The target was a STAS domain-containing protein from Georgenia, of which the sequence used here may represent a single domain. Its binding site combined a helix bearing hydrophobic and acidic side chains with neighbouring loops.

Target sequence: MARAQEAGWVSVLASETATRLVLTGELDEAVIHDLRAAVDAAARRALPTEIDARNVTFMDSSSVAALTRLAARLSTRPRLIEPPELLRFLLDVTKLDEAMDVVEQDPGFVGEPLHRKPDVTPA

The starting design was a helical minibinder of 86 residues: MSYAELRRAVLERLAEYLPRLVREYPVERLARIALELIEIVAEEYGLPGELERELQERAVRILEALAEDPEARRKVREALEEIRRR

Predicted starting complex, target first:
């Protein structure tokens, strides 16, 4: 049975003091490689990490696992920026909220995309 | 955390959030979301298959009770049948 799904999107922004992951849409097998690459990049930078989740509509189990592993690899709890009520439901059911700090109001981020490839079609 | 505590926590969150979410999302979509969340919890905590199936059934029953017409209730049940055929 075919399922209707909205495309997910993952990008990484970097500043001299922090890393921000920007997550959009349905995070599933279509974007898991991008998500894992973003998680790796954030963990290797080893800086305070923020996750902008305002446009996330769903996460599958592998995506939840990737974020859980990120939280375990960082020295401070990642900050989850402006999660919608649906994502808060996901967090509370899966207990991912115990590994993150929710921030209700985006303090802003000034930084650059971490790795842009000329041949990759941006959304 | 014991399986009994986890079962209770999941059921409490389903009962807390779903009545508000049905105001913004179709019950069929919420059923698919809730069923996949239960799969996530089952994988993360190693839940017995019987407990996972119980939680799935309870999520569907909550959404059936929130559905306002028979077609919506049928679509919620169909979502469960689809995930169980995977």
């Amino acid at each position: 049975m075919a399922r209707a799904q909205e495309a997910g999107w993952v990008s990484v922004l970097a500043s001299e003091t922090a890393t921000r992951l920007v997550l959009t849409g349905e995070l599933d097998e279509a974007v898991i490689h991008d998500l894992r690459a973003a998680v790796d990049a954030a963990a290797r930078r080893a800086l305070p990490t923020e996750i902008d989740a305002r446009n996330v509509t769903f996460m599958d189990s592998s995506s939840v696992a990737a974020l859980t592993r990120l939280a375990a690899r960082l020295s401070t709890r990642p900050r989850l920026i402006e999660p919608p009520e649906l994502l808060r439901f996901l967090l509370d059911v899966t207990k991912l909220d115990e590994a993150m700090d929710v921030v209700e109001q985006d303090p802003g981020f000034v930084g650059e995309p971490l790795h842009r490839k000329p041949d990759v079609t941006p959304a | 955390m014991s399986y009994a505590e986890l079962r209770r926590a999941v059921l409490e969150r389903l009962a807390e959030y779903l009545p508000r979410l049905v105001r913004e999302y179709p019950v069929e979509r919420l059923a698919r979301i809730a069923l996949e969340l239960i799969e996530i919890v089952a994988e993360e905590y190693g839940l017995p298959g019987e407990l996972e199936r119980e939680l799935q059934e309870r999520a569907v029953r909550i959404l059936e009770a929130l559905a306002e017409d028979p077609e919506a209730r049928r679509k919620v049940r169909e979502a469960l049948e689809e995930i169980r055929r995977r």

All structures and outcomes described here were computed, and none was measured in a laboratory.

Initially, the binder's first helix lay against target E85, F89 and D92, while its second helix reached target F58, S61, L90 and V93. Each step introduced mutations into the best design so far.

The first step combined R29S and E43K in the second helix. R29 had formed a salt bridge with target E26, whereas E43 had no stable contact. Predicted binding was essentially unchanged, and the starting design was kept. Neither new residue engaged the target, suggesting that the bridge was dispensable in this design.

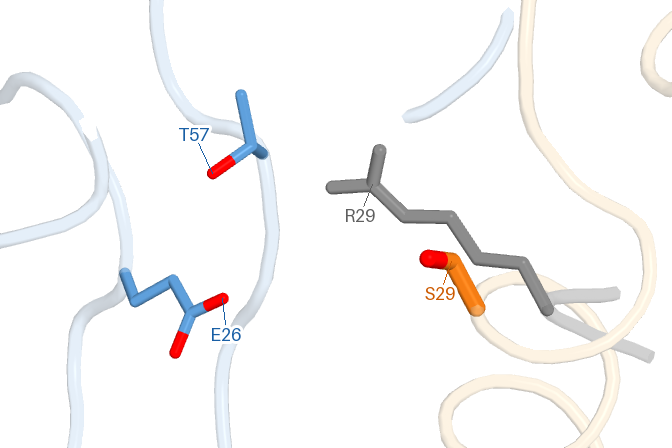
R29S near target E26 and T57, with the old side chain in gray, the new one in orange and target residues in blue. The close-ups each come from a single predicted structure, whose polar contacts are dashed; some don't hold up in repeat predictions, and the text doesn't count them.

I33Y altered a second-helix isoleucine that rested against target F58 and L86. This improved predicted binding and was carried forward. The tyrosine extended the packing to target T57, F89 and L90 and hydrogen-bonded to the backbone of T57 and L86, although binder R29 lost its salt bridge. The larger ring probably filled the space between the target's loop and helix more completely.

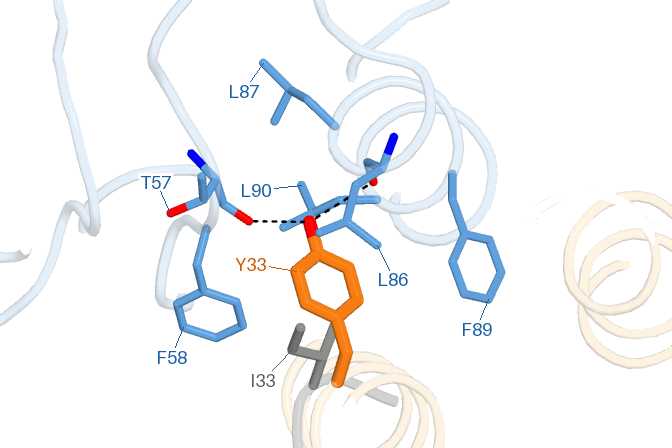
I33Y among target T57, F58, L86, F89 and L90.

Further along that helix, V41H replaced a valine touching target V93, and E44D shortened a glutamate with no steady partner. Predicted binding improved, and both were retained. In a shifted pose, H41 hydrogen-bonded to the backbone of target V93, and D44 to that of target K95. Polar side chains plausibly suited this accessible backbone, though their contributions could not be separated.

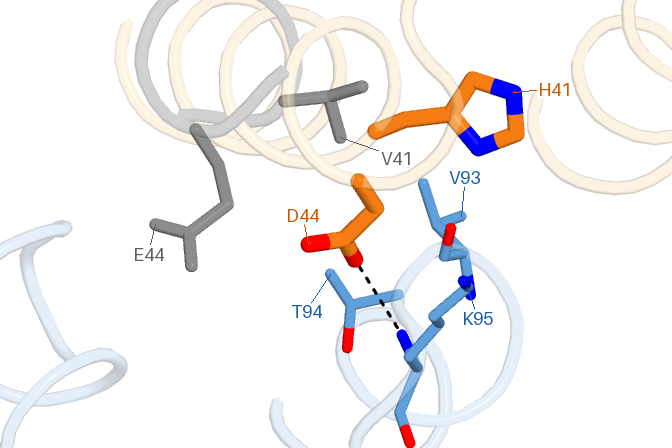
V41H and E44D beside target V93, T94 and K95.

The next step paired L21A with R29S. In the first helix, L21 had contacted target E85, L86 and F89, while R29 again bridged to target E26 and also touched F58. Predicted binding was greatly reduced, and the pair was discarded. The binder could not be placed reliably. Because R29S had been tolerated earlier, lost leucine packing was the likelier cause, although the background had since changed.

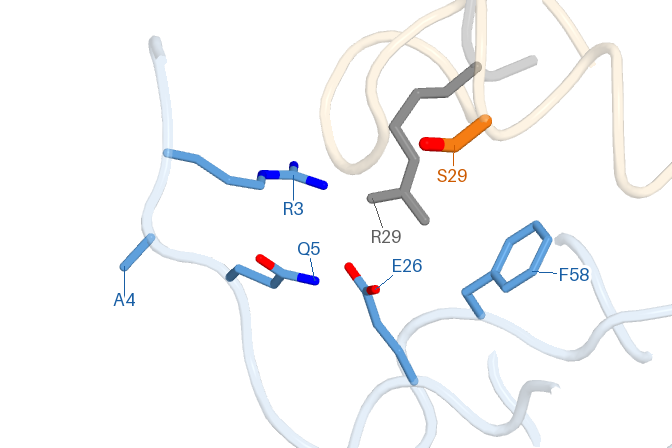
R29S near target R3, Q5, E26 and F58.

H41S replaced the histidine bonded to target V93, and I83Y changed a fourth-helix residue without target contacts. The result was improved predicted binding, making this the best design so far. S41 preserved the backbone hydrogen bond, binder L37 gained contact with target V93, and Y83 remained unengaged. The smaller serine may have allowed a closer fit, but an indirect effect of Y83 could not be excluded.

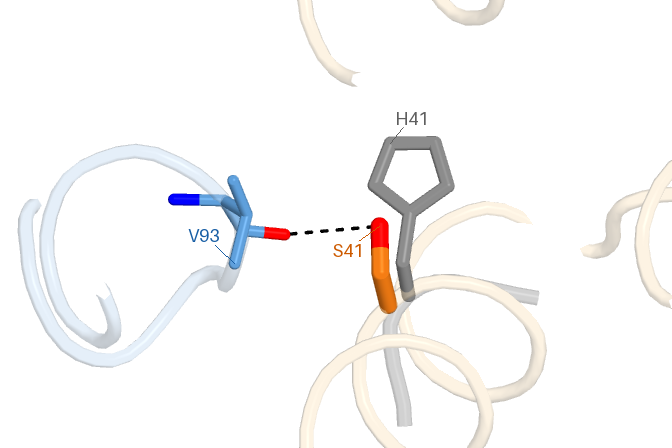
H41S beside target V93.

L14V, L21I and E24D were then introduced into the first helix. Both leucines had touched target F89, L21 also met E85 and L86, and E24 sat near the similarly charged target E85. Predicted binding fell sharply, so none was kept. No dependable arrangement of the complex emerged. Valine and isoleucine branch close to the backbone and may have disturbed the helix or its packing.

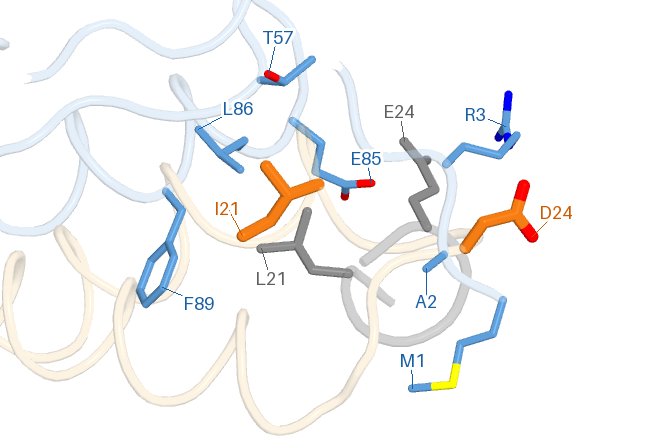
L21I and E24D, superimposed on the earlier pose, near target R3, E85, L86 and F89.

Y17F removed the hydroxyl from a first-helix tyrosine that hydrogen-bonded to target D92 and lay across E85, R88 and F89. With it, R29H replaced the arginine paired with target E26. The combination strongly reduced predicted binding and was dropped. The binder's position became uncertain, perhaps because both polar links were compromised at once.

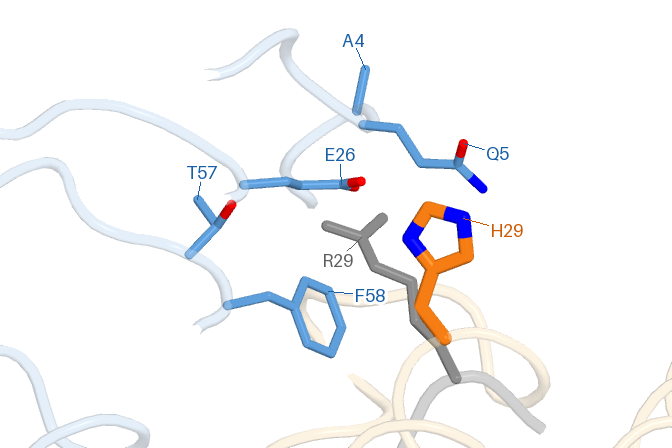
R29H near target Q5, E26, T57 and F58.

R23A and E24P fell at the end of the first helix, where R23 grazed target M1 and E24 lay near target E85. Predicted binding was much reduced, and neither was adopted. There was no reliable complex to inspect, but proline lacks a backbone amide hydrogen and could have distorted the helix end.

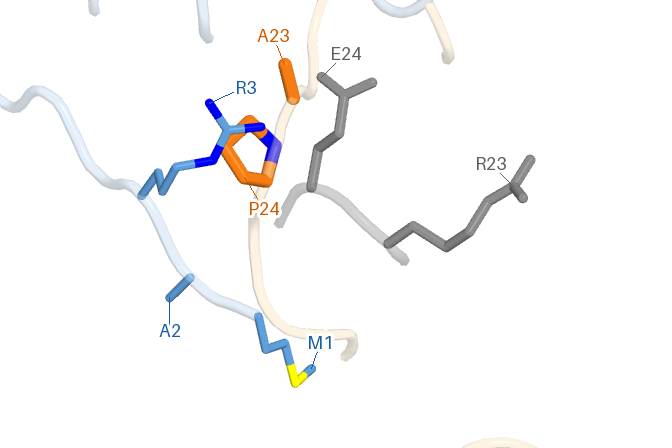
E24P and R23A, overlaid on the earlier pose, beside target M1, A2 and R3.

R20W alone exchanged the first-helix arginine that formed a salt bridge with target E85. A large reduction in predicted binding followed, and arginine was kept. The variant had no well-defined docking position. A bulky, neutral ring presumably could not replace the charge pairing and may also have crowded the interface.

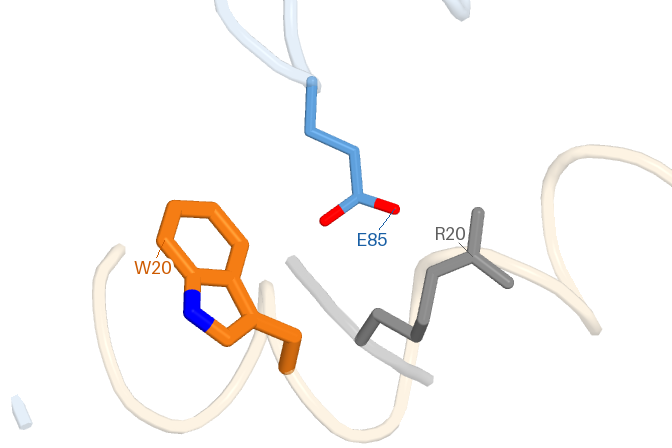
R20W, placed onto the earlier pose, beside target E85.

In the second helix, V27Q changed a residue without steady contacts, while I40L reshaped one nestled against target S61, V64 and T94. Together they greatly reduced predicted binding and were set aside. New contacts could not be assigned with confidence. The target patch may have preferred the shape of isoleucine, although V27Q could have affected the binder's fold.

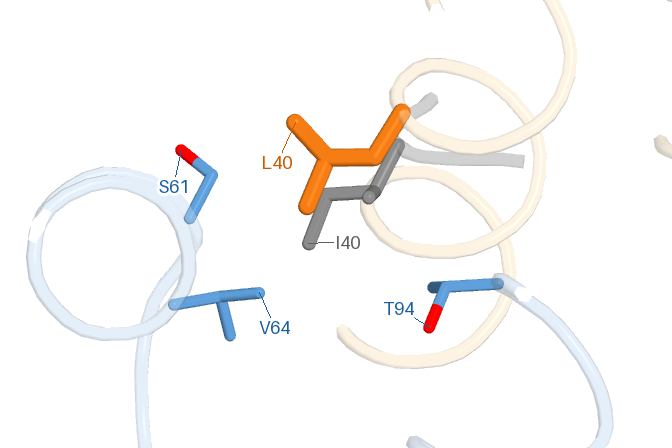
I40L against target S61, V64 and T94.

Y17V and L18M altered neighbours that both touched target F89, with Y17 also bonded to target D92. Predicted binding dropped steeply, and the best design so far stood. The binder found no convincing placement, possibly because valine offered neither the broad ring nor the hydroxyl of tyrosine.

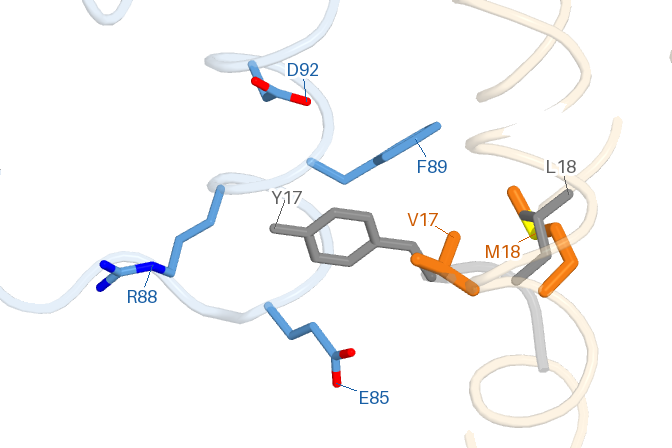
Y17V and L18M facing target E85, R88, F89 and D92.

L18M, at the leucine touching target F89, was next combined with E68N, at a loop position without target contacts. Predicted binding was reduced, and the pair was rejected. M18 still reached F89, but binder Y33 lost contact with target L90, and binder E36 lost its bond to the backbone of target S61. Either mutation might have subtly altered the seating of the second helix.

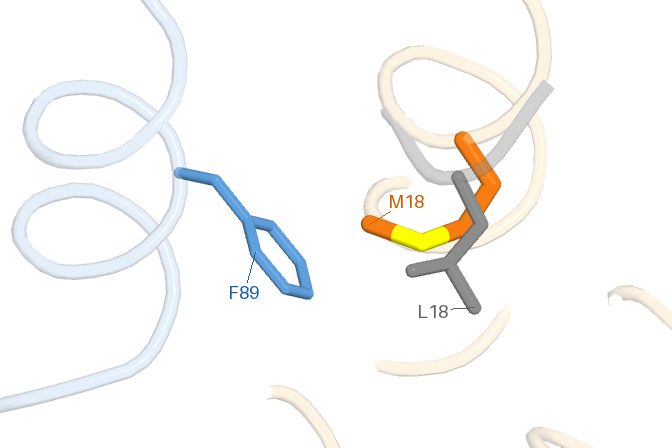
L18M beside target F89.

S41D placed a negative charge where serine had hydrogen-bonded to the backbone of target V93. This reduced predicted binding severely, so serine remained. D41 touched V93 without bonding to it, and binder D44 lost a backbone hydrogen bond to target K95. Unlike serine and histidine, charged aspartate cannot donate a side-chain hydrogen bond, and unlike the original valine it may have repelled a backbone carbonyl.

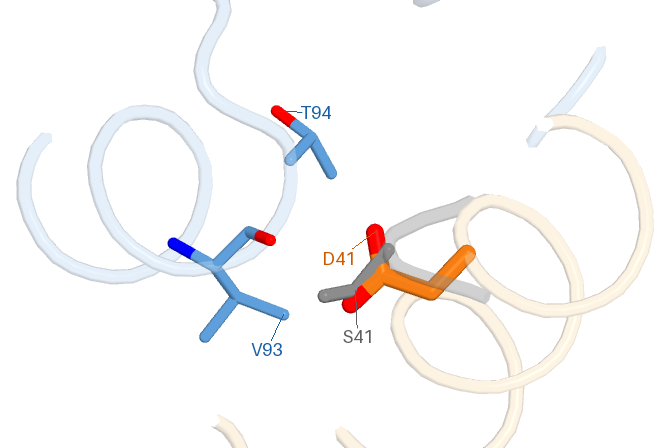
S41D beside target V93 and T94.

Y33T and D44V were tried together. Y33 had contacted target F58, M59, L86, F89 and L90, and D44 had hydrogen-bonded to target K95. Predicted binding was far lower, and both were discarded. T33 reached only target F58, while V44 had no lasting contact, so lost packing and lost hydrogen bonds may both have contributed.

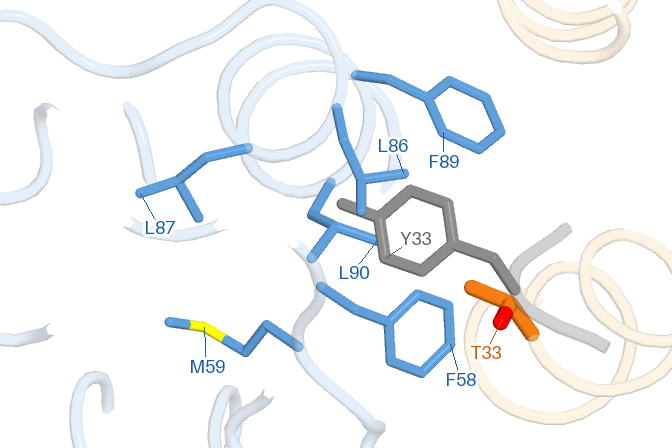
Y33T among target F58, M59, L86, F89 and L90.

A9R, L37Y and L51I spanned the first three helices. Of the old residues, only L37 had engaged the target, at F89, L90 and V93. Predicted binding improved, and all three were carried forward. Y37 lay against target F58, L86, F89 and L90 and hydrogen-bonded to the backbone of M59, whereas R9 only brushed target D92 and I51 made no stable contact. Binder Y33 lost its bond to target L86, and binder R29 its salt bridge. The new tyrosine offered the most plausible explanation, but it was not tested alone.

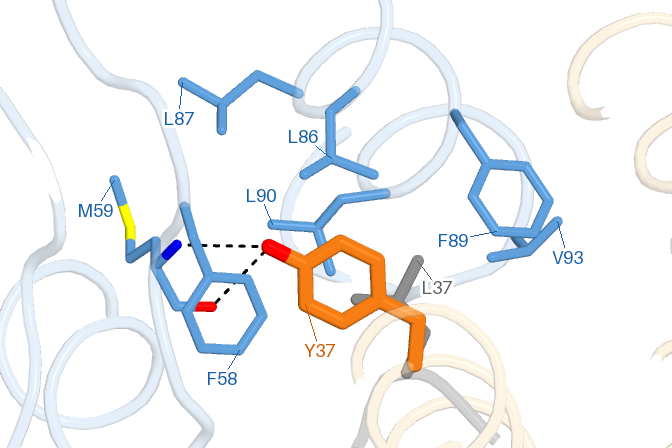
L37Y among target F58, M59, L86, F89 and L90.

Y17Q replaced the ring that covered target E85, R88, F89 and D92 with a flexible amide. Predicted binding was greatly reduced, and tyrosine was retained. Q17 touched only target F89, the hydrogen bond to D92 disappeared, and the pose shifted. Polarity alone was apparently insufficient, consistent with a position needing both a broad surface and a hydrogen-bond donor.

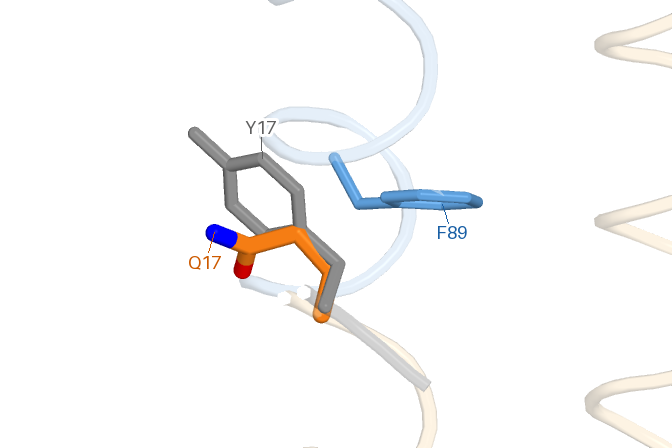
Y17Q beside target F89, with the old binder superimposed on the new pose.

E24A was combined with I40L. By then, E24 touched target R3 and shared a backbone hydrogen bond with it, while I40 still met target S61, V64 and T94. The pair caused a large reduction in predicted binding and was not kept. A24 made no steady contact, and although L40 additionally reached target L90, the pose shifted and binder V10 and R13 lost packing against the target helix. Either mutation could have driven this movement.

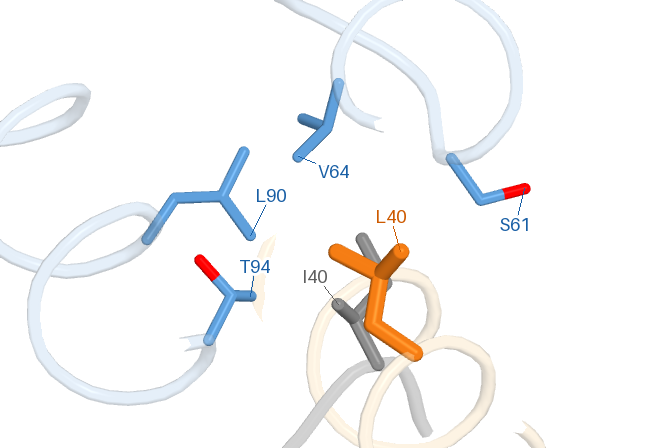
I40L among target S61, V64, L90 and T94.

The best design overall carried A9R, I33Y, L37Y, V41S, E44D, L51I and I83Y. Its predicted binding was greatly improved over the start, and its interface was modelled with confidence.

Final sequence: MSYAELRRRVLERLAEYLPRLVREYPVERLARYALEYIEISAEDYGLPGEIERELQERAVRILEALAEDPEARRKVREALEEYRRR

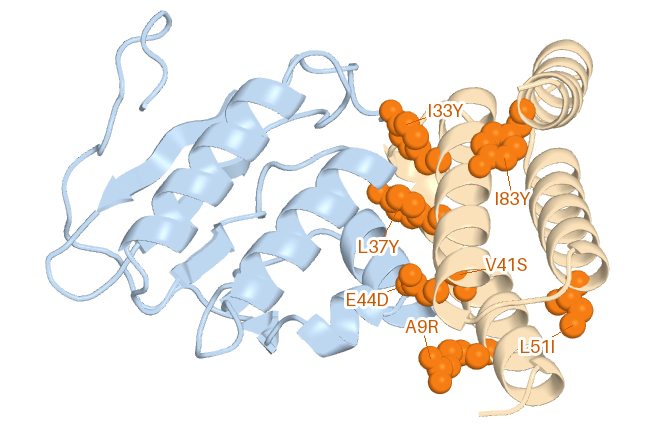
The final complex, with the target in pale blue, the binder in pale orange and side chains differing from the start as orange spheres.

Taken together, the predictions favoured a binder that covered the target's hydrophobic surface while hydrogen-bonding to the adjacent backbone. On the binder's second helix, this meant tyrosines at 33 and 37 against target F58 and L86, isoleucine at 40 against target V64 and T94, a small hydrogen-bond donor at 41 for target V93, and aspartate at 44 for target K95. On the first helix, it meant tyrosine at 17 for target F89 and D92, arginines at 13 and 20 opposite target D92 and E85, and leucines at 14 and 21.

The predictions most clearly disfavoured glutamine at binder position 17, tryptophan at 20 and aspartate at 41, each tested alone. Evidence from combined mutations also argued, less directly, against shrinking the side chains at 21 or 33, or placing proline at 24, leucine at 40 or valine at 44.